Interviewer: How does an antibody grip a patch of strands and loop where greasy side chains lie among backbone groups that need hydrogen-bond partners? That is the problem posed by this clan AA aspartic protease from Cyanobacteriota.

The target sequence is: MIHGVVNLRREATLSLVVGNYSSGQREFINTVIDTGFDGFLSLPSEIITRLGLPWTISNPATLGDGSEVLFDFYTATVIWDGQYREVDIAASETEPLLGMAMLYGYRLQVDNVEGGIVEIKAL

The starting antibody Fv, numbered sequentially along each chain, is: VH: QVQLVQSGAEVKKPGASVKVSCKASGYTFTKHHINWVRQAPGQGLEWMGWINPKDGATDYAQKVQGRVTMTADTSTSTAYMDLRSLRSDDTAVYYCARLLLISNEGDEDVWGQGTTVTVSS VL: DIVMTQTPLSLSVTPGQPASISCKSSQSSWEIENNAVRYWYLQKPGQPPQLLIYELSNRASGVPDRFSGSGSGTDFTLKISRVEAEDVGIYYCMQDILSPPTFGQGTKVEIK

Predicted structure:
């Protein structure tokens, strides 16, 4: 069971540990859950550089408006449901986003009020 | 096979320093942190810090901050832990360990045999 | 730092009987509960610690299937379905989420 909160801007948010696999560097990253994003996680370049995340490839990703854009991808390790998980990071200058690839196999429930509970549970 | 071999037992007086060595073999030394963990007689495990042999980065437990220096020599695949200003409560077995903190298929948690440090007043 | 509290601190078990050891973290924030990676170690007499369970429930290489880990929130448990003589020693939980890693105080397991 994973928990998050609805913030003052009516965004479902989740604090996630994101790490550099080879260096062992890691930090808490506050993410906004975005069901219109089909990737795992997007991070701005400042965080990618600060963690020293390795570049992997350029691939298309689908934005919330349905458009398809090429993104640079990086590799990070996250902690998900009590386990380490290697995931692709899309580079984007928006706030950090958590996408549908991360949520695959999980139920998302959102009490959509200020301070409301976000719950993520394995199916 | 992955192995960590530590230097031998030490007897020290209060105020002295001790330097424990940890020689790694069977893996690429720069790919993993070396953690140091101590265990006082009849007591539990206490994490002291880690070193990243690739770049020399370290993180130390608050209890030993300012008294400990961890180093790594990549040419000999050896990590060192230097503890200064020894006190009687530093009497412990000191372990180096490659802890399985980020899972890789096939990776193992590996501990050295331990080094007994006795600080007698 | 997060304090890891084990219960019981000592356990005397008849061979072939089950045993259960609990570990509890001192903080209950969702950041900690969501992101804690949890481990169990066994330290046999005169030996360094050895990994039993990593990432809550995964058995380390060579660890028998009578050992299992589970948990949620701040609480996690090691179970031994049938205690054998070779299982004697001190069991430590560990949690790694915030540097530094933290160990529980240990549970001594003995055979009756």
């Amino acid at each position: 069971m994973i928990h998050g909160v609805v913030n003052l801007r009516r965004e479902a948010t989740l604090s996630l540990v994101v790490g550099n696999y080879s260096s062992g560097q890691r930090e808490f990253i506050n993410t906004v859950i975005d069901t219109g994003f089909d990737g795992f996680l997007s991070l701005p370049s400042e965080i990618i550089t600060r963690l020293g995340l390795p570049w992997t490839i350029s691939n298309p990703a689908t934005l919330g408006d349905g458009s398809e854009v090429l993104f640079d991808f990086y590799t990070a390790t996250v902690i998900w449901d009590g386990q380490y998980r290697e995931v692709d990071i899309a580079a984007s200058e928006t706030e950090p986003l958590l996408g549908m690839a991360m949520l695959y196999g999980y139920r998302l429930q959102v009490d959509n009020v200020e301070g409301g509970i976000v719950e993520i549970k394995a199916l | 096979q992955v192995q960590l071999v530590q230097s031998g037992a030490e007897v020290k007086k209060p105020g002295a320093s001790v330097k424990v060595s940890c020689k790694a073999s069977g893996y690429t030394f720069t790919k993993h942190h070396i953690n140091w963990v101590r265990q006082a007689p009849g007591q539990g495990l206490e994490w002291m810090g880690w070193i990243n042999p690739k770049d020399g980065a370290t993180d130390y437990a608050q209890k030993v901050q300012g008294r400990v220096t961890m180093t790594a020599d990549t040419s000999t695949s050896t990590a060192y832990m230097d503890l200064r200003s020894l006190r009687s409560d530093d009497t412990a077995v000191y372990y180096c360990a490659r802890l399985l903190l980020i899972s890789n298929e096939g990776d193992e948690d590996v501990w050295g045999q331990g080094t007994t440090v006795t600080v007698s007043s | 730092d997060i304090v890891m509290t084990q219960t019981p601190l000592s356990l005397s078990v008849t061979p072939g009987q089950p045993a259960s050891i609990s570990c509890k973290s001192s903080q209950s924030s969702w950041e900690i509960e969501n992101n804690a990676v949890r481990y169990w170690y066994l330290q046999k007499p005169g030996q360094p610690p050895q990994l039993l369970i990593y990432e809550l429930s995964n058995r380390a290489s060579g660890v028998p299937d009578r050992f299992s880990g589970s948990g949620s929130g701040t609480d996690f448990t090691l179970k031994i379905s049938r205690v054998e003589a070779e299982d004697v020693g001190i069991y430590y939980c560990m949690q790694d989420i915030l540097s530094p890693p933290t160990f529980g105080q240990g549970t001594k397991v003995e055979i009756k």

Designer: Every structure and binding change here is computed from a model, not measured. Each variant is compared with the baseline, the best design up to that point.

Interviewer: Light-chain N34 touches target I2 and H3 and hydrogen-bonds to the H3 backbone. Does the N34Y variant lose affinity?

Designer: Yes, predicted affinity is lost, so N34 stays. No reliable pose emerges, though the ring may be too bulky to replace the amide.

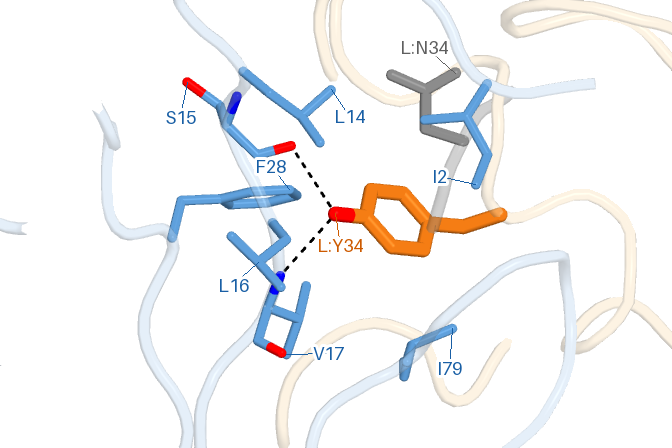
Light-chain N34Y, old side chain gray and new orange, with target residues including I2, S15 and V17 in blue. Here and below, any dashes link polar atoms that lie close in one sampled model; some don't hold up in repeat predictions, and the text doesn't count them.

Interviewer: Heavy-chain D55 has no lasting contact, heavy-chain I102 meets target Y21, T77 and Y84, and light-chain L98 meets target F28. Do D55N, I102V and L98F together improve recognition?

Designer: Yes, modelled recognition improves, and all three enter the baseline. N55 hydrogen-bonds to target S22, while F98 settles against target V17, R26, T77, I79 and Y84. V102 loses steady contact, and heavy-chain H33 and light-chain E55 give up bonds to the target backbone. The gains presumably outweigh this, but no single swap can take the credit.

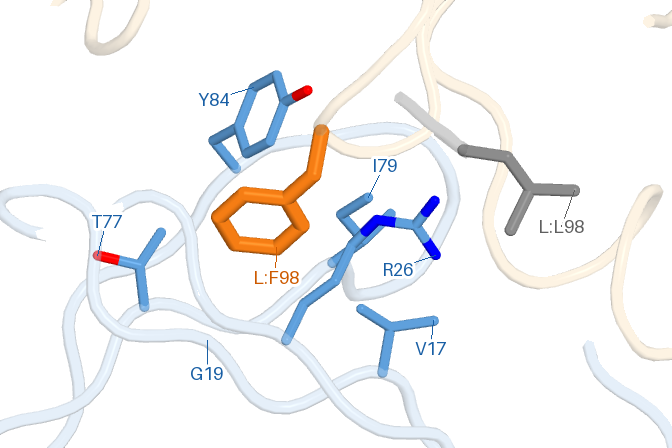
Light-chain L98F near target V17, R26 and Y84, with the old binder overlaid on the new pose.

Interviewer: Light-chain N35 bonds to the backbone of target V17 and rests against V17 and I79. Characterise the effect of N35I on binding.

Designer: Strongly unfavourable: predicted binding suffers, and N35 stays. The pose is uncertain, plausibly because isoleucine's side chain cannot hydrogen-bond to the strand.

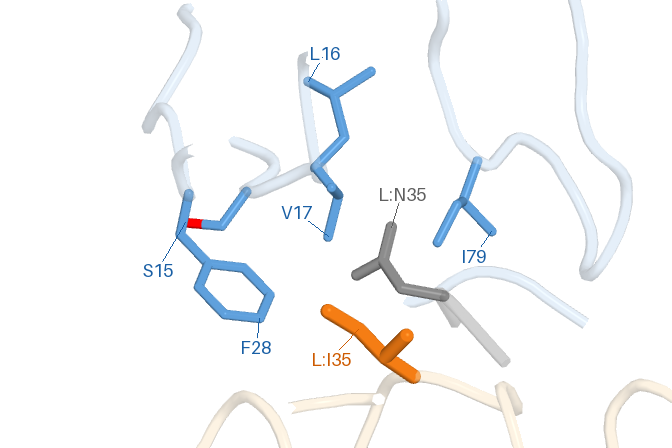
Light-chain N35I beside target S15, V17 and I79.

Interviewer: Light-chain P100 makes no consistent contact. Does the P100L variant lose affinity?

Designer: No, it gains a great deal of predicted affinity and becomes the baseline. L100 lies against target R26, which now forms a salt bridge with heavy-chain D59. Light-chain N34 adds a bond to the target S15 backbone, and light-chain F98 reaches target N20. Leucine may hold the arginine in place, and removing proline may let the loop adjust.

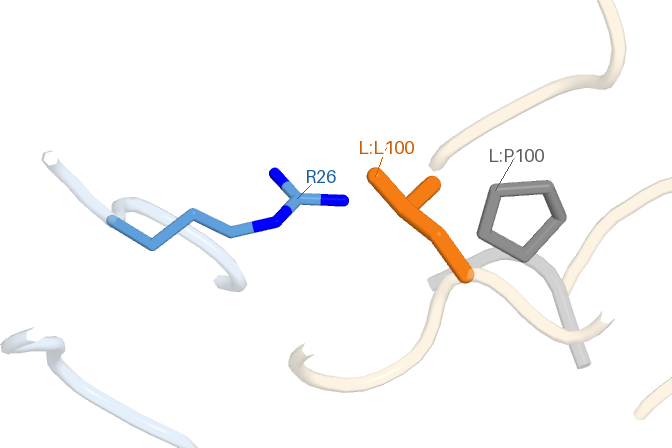
Light-chain P100L beside target R26.

Interviewer: Light-chain I32 grazes target F28, and the backbone of light-chain S99 bonds to target Y84. Do I32L and S99D confer improved recognition?

Designer: No, computed recognition worsens sharply, and neither is kept. L32 still grazes F28, but D99 only brushes target G24 and Y84, without the bond. Heavy-chain contacts with target Y21, S22 and G24 also go. A carboxylate may be costly to bury here, although the swaps are not separated.

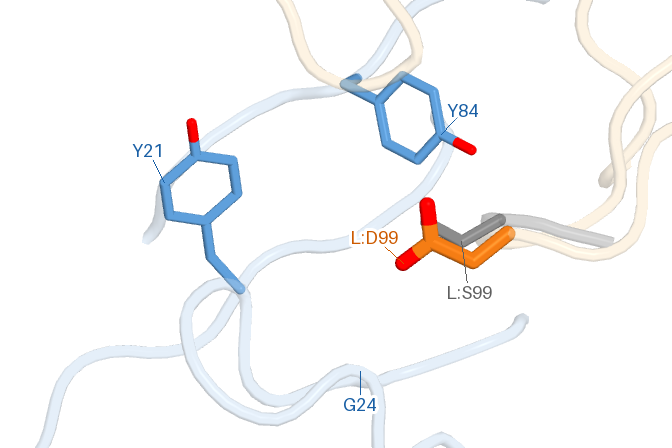
Light-chain S99D with target Y21, G24 and Y84.

Interviewer: Heavy-chain D59 pairs with target R26. Light-chain N35 bonds to the target backbone at S15 and V17, and light-chain V37 meets target I79, G82 and Y84. Characterise the effect of D59F, N35S and V37G.

Designer: Very unfavourable: modelled binding suffers, and the baseline stands. The pose moves, leaving F59 skimming target S23, S35 skimming target I79, and G37 without a steady partner. New contacts from heavy-chain W50 and light-chain W30 apparently cannot replace the salt bridge, hydrogen bonds and packing.

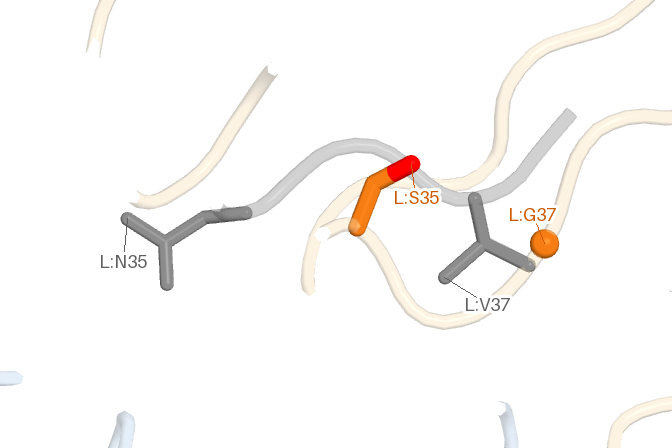
Light-chain N35S and V37G, with the old binder overlaid on the new pose.

Interviewer: Light-chain E55 touches target Q83, while light-chain F98 sits among target residues including V17, Y21, R26 and Y84. Does the variant with E55Y and F98Y lose affinity?

Designer: No, predicted affinity is about preserved, and the baseline is unchanged. Y55 still meets Q83, and Y98 adds bonds to the target backbone at G19, Y21 and T77. These may only repay the cost of stripping water from its hydroxyl.

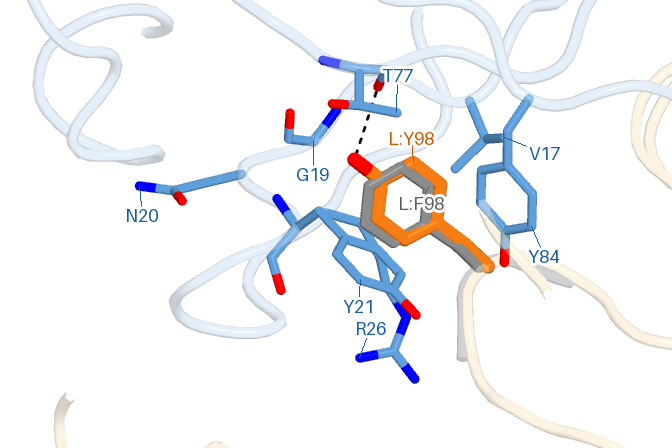
Light-chain F98Y among target G19, Y21, T77 and Y84.

Interviewer: Light-chain A36 lightly brushes target I79 and G82. Does A36L confer improved recognition?

Designer: No, modelled recognition is essentially unaffected, so A36 stays. Leucine makes the same faint contacts, while light-chain N34 loses its bond to target S15 and light-chain F98 its bond to target R26. The extra bulk seems to find nothing to fill.

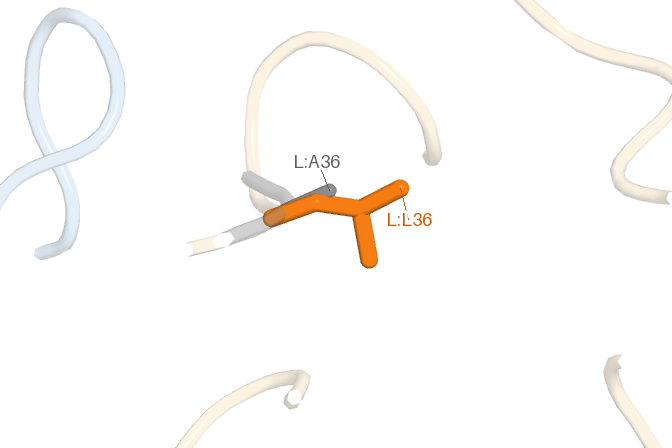
Light-chain A36L, with no target residue near enough to draw.

Interviewer: Heavy-chain D59 pairs with target R26, light-chain V37 meets target I79, G82 and Y84, and light-chain I97 touches target F28. Characterise the effect of D59Q, V37Y and I97F.

Designer: Heavily unfavourable: computed binding suffers, and none is kept. Without a trustworthy pose, I can only infer that removing the charge weakens the hold on R26, or that the larger rings crowd the interface.

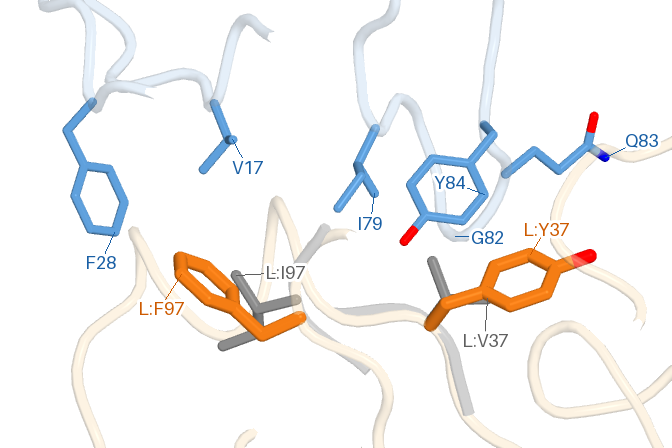
Light-chain V37Y and I97F with target F28, I79 and Y84.

Interviewer: Heavy-chain N52 bonds to both backbone and side chain of target S22. Does the N52S variant lose affinity?

Designer: No, expected affinity is roughly preserved, and N52 stays. Serine keeps only the backbone bond, and heavy-chain N55 and A57 lose contacts with that loop. New light-chain contacts with target I79, Y84 and I117 may compensate.

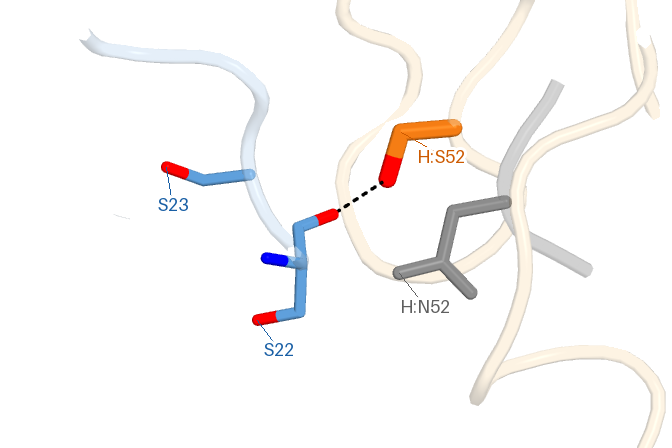
Heavy-chain N52S beside target S22 and S23.

Interviewer: Light-chain W30 rests on target H3, and light-chain S99 bonds through its backbone to target Y84. Do W30H and S99L confer improved recognition?

Designer: Yes, predicted recognition improves, and both join the baseline. H30 still meets H3, while L99 keeps the bond and adds packing against target Y21. That nonpolar contact is a plausible reason, though the histidine may also contribute.

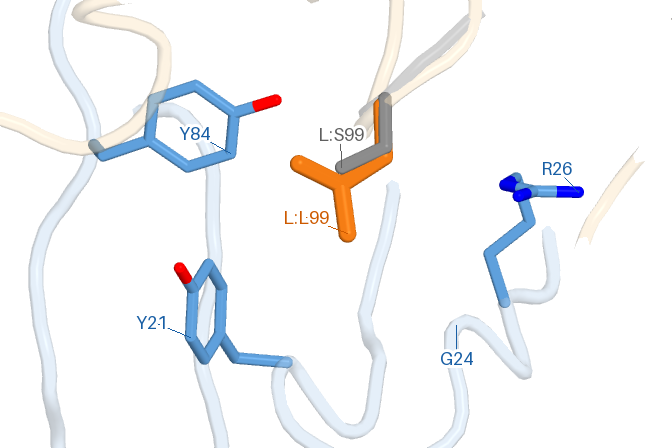
Light-chain S99L with target Y21, R26 and Y84.

Interviewer: Heavy-chain N55 bonds to target S22, light-chain N58 has no regular partner, and light-chain L99 engages target Y21 and Y84. Characterise the effect of N55S, N58H and L99V.

Designer: Unfavourable: modelled binding suffers, so the baseline holds. V99 keeps leucine's partners and H58 grazes target Q83, but S55 hardly reaches S22. The missing hydrogen bonds are my suspect, although that swap is not isolated.

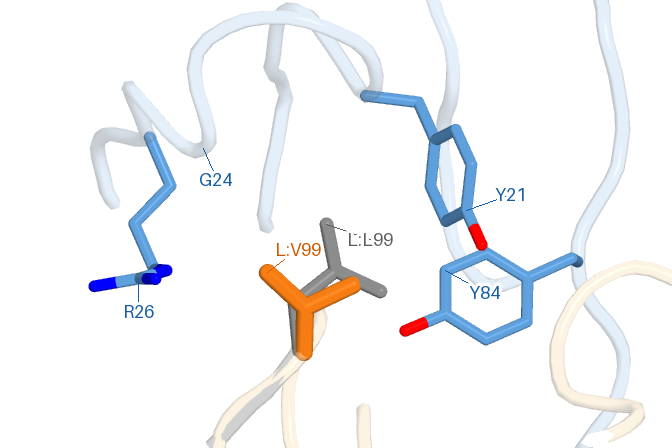
Light-chain L99V with target Y21, R26 and Y84.

Interviewer: Heavy-chain H32 has no stable contact, and light-chain E31 lies against target F28. Does the variant with H32Y and E31W lose affinity?

Designer: Yes, much predicted affinity is lost, and both are dropped. Y32 still has no steady partner and W31 still meets F28, so the contacts do not explain the loss.

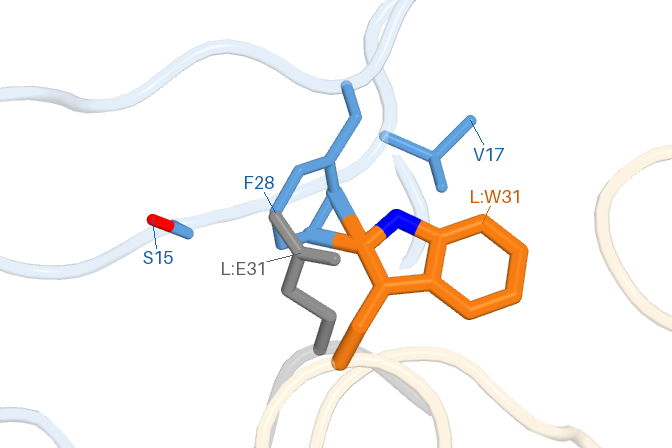
Light-chain E31W with target S15, V17 and F28.

Interviewer: Heavy-chain S103 lacks a steady contact, light-chain H30 touches target H3, and light-chain F98 packs broadly while its backbone bonds to target R26 and Y84. Do S103P, H30W and F98L improve recognition?

Designer: No, computed recognition worsens, and the baseline stays. P103 gains no contact, and W30 adds target I117. L98 loses target N20, Y21 and the bond to R26, while heavy-chain N55 loses its bond to the target S22 backbone. Leucine probably fills the space less well, though the other swaps may matter.

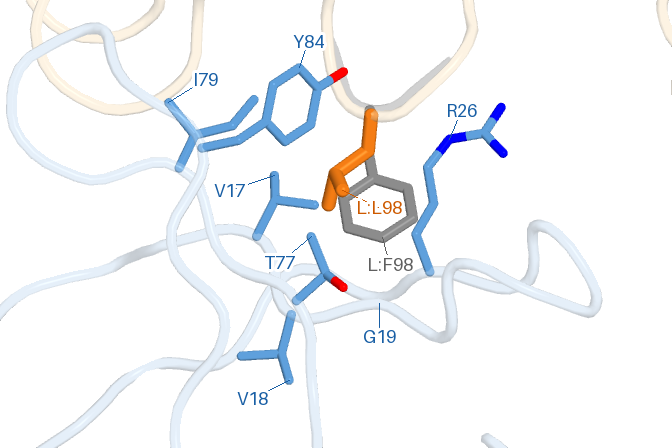
Light-chain F98L among target V17, R26, T77 and Y84.

Interviewer: Heavy-chain N55 bonds to target S22, and light-chain F98 has that same broad footprint. Characterise the effect of N55Y and F98M.

Designer: Severely unfavourable: predicted binding suffers, and neither is kept. The antibody repositions, Y55 touches S22 without hydrogen bonds, and M98 retains only its backbone bond to target R26. Heavy-chain N52 loses a bond to S22, and light-chain L100 leaves R26. Disturbing the polar grip and aromatic packing together probably unseats it.

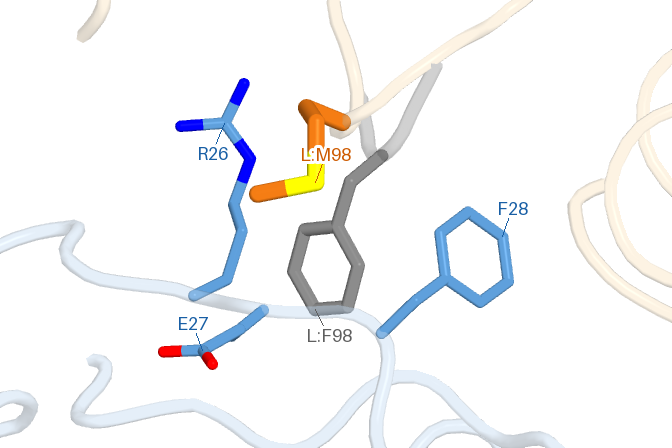
Light-chain F98M near target R26, E27 and F28, with the old binder overlaid on the new pose.

Interviewer: Which design comes out best overall?

Designer: The one carrying heavy-chain D55N and I102V with light-chain W30H, L98F, S99L and P100L. It is predicted to bind far better than the start, with a confidently modelled interface.

Its sequence is: VH: QVQLVQSGAEVKKPGASVKVSCKASGYTFTKHHINWVRQAPGQGLEWMGWINPKNGATDYAQKVQGRVTMTADTSTSTAYMDLRSLRSDDTAVYYCARLLLVSNEGDEDVWGQGTTVTVSS VL: DIVMTQTPLSLSVTPGQPASISCKSSQSSHEIENNAVRYWYLQKPGQPPQLLIYELSNRASGVPDRFSGSGSGTDFTLKISRVEAEDVGIYYCMQDIFLLPTFGQGTKVEIK

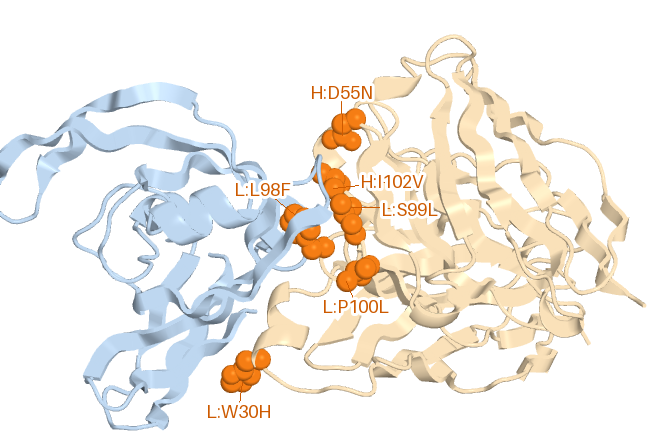
The final complex, target pale blue and binder pale orange, with side chains that differ from the start as orange spheres.

Interviewer: What does this target want from a binder?

Designer: The predictions favour a nonpolar centre on the light chain: an aromatic ring at 98 among target V17, Y21, T77 and Y84, leucine at 99 against target Y21, and leucine at 100 against target R26. Of these gains, only P100L is isolated.

Around it they favour compact polar groups. Light-chain N34 and N35 bond to the target's strand backbone, heavy-chain N52 and N55 hold target S22, with serine tolerated at 52, and heavy-chain D59 pairs with target R26.

They disfavour trading those light-chain asparagines for bulky or greasy residues. Combined swaps also caution, less directly, against replacing heavy-chain N55 or D59 and, on the light chain, against tryptophan at 31, glycine or tyrosine in place of V37, a non-aromatic residue at 98, or a negative charge at 99.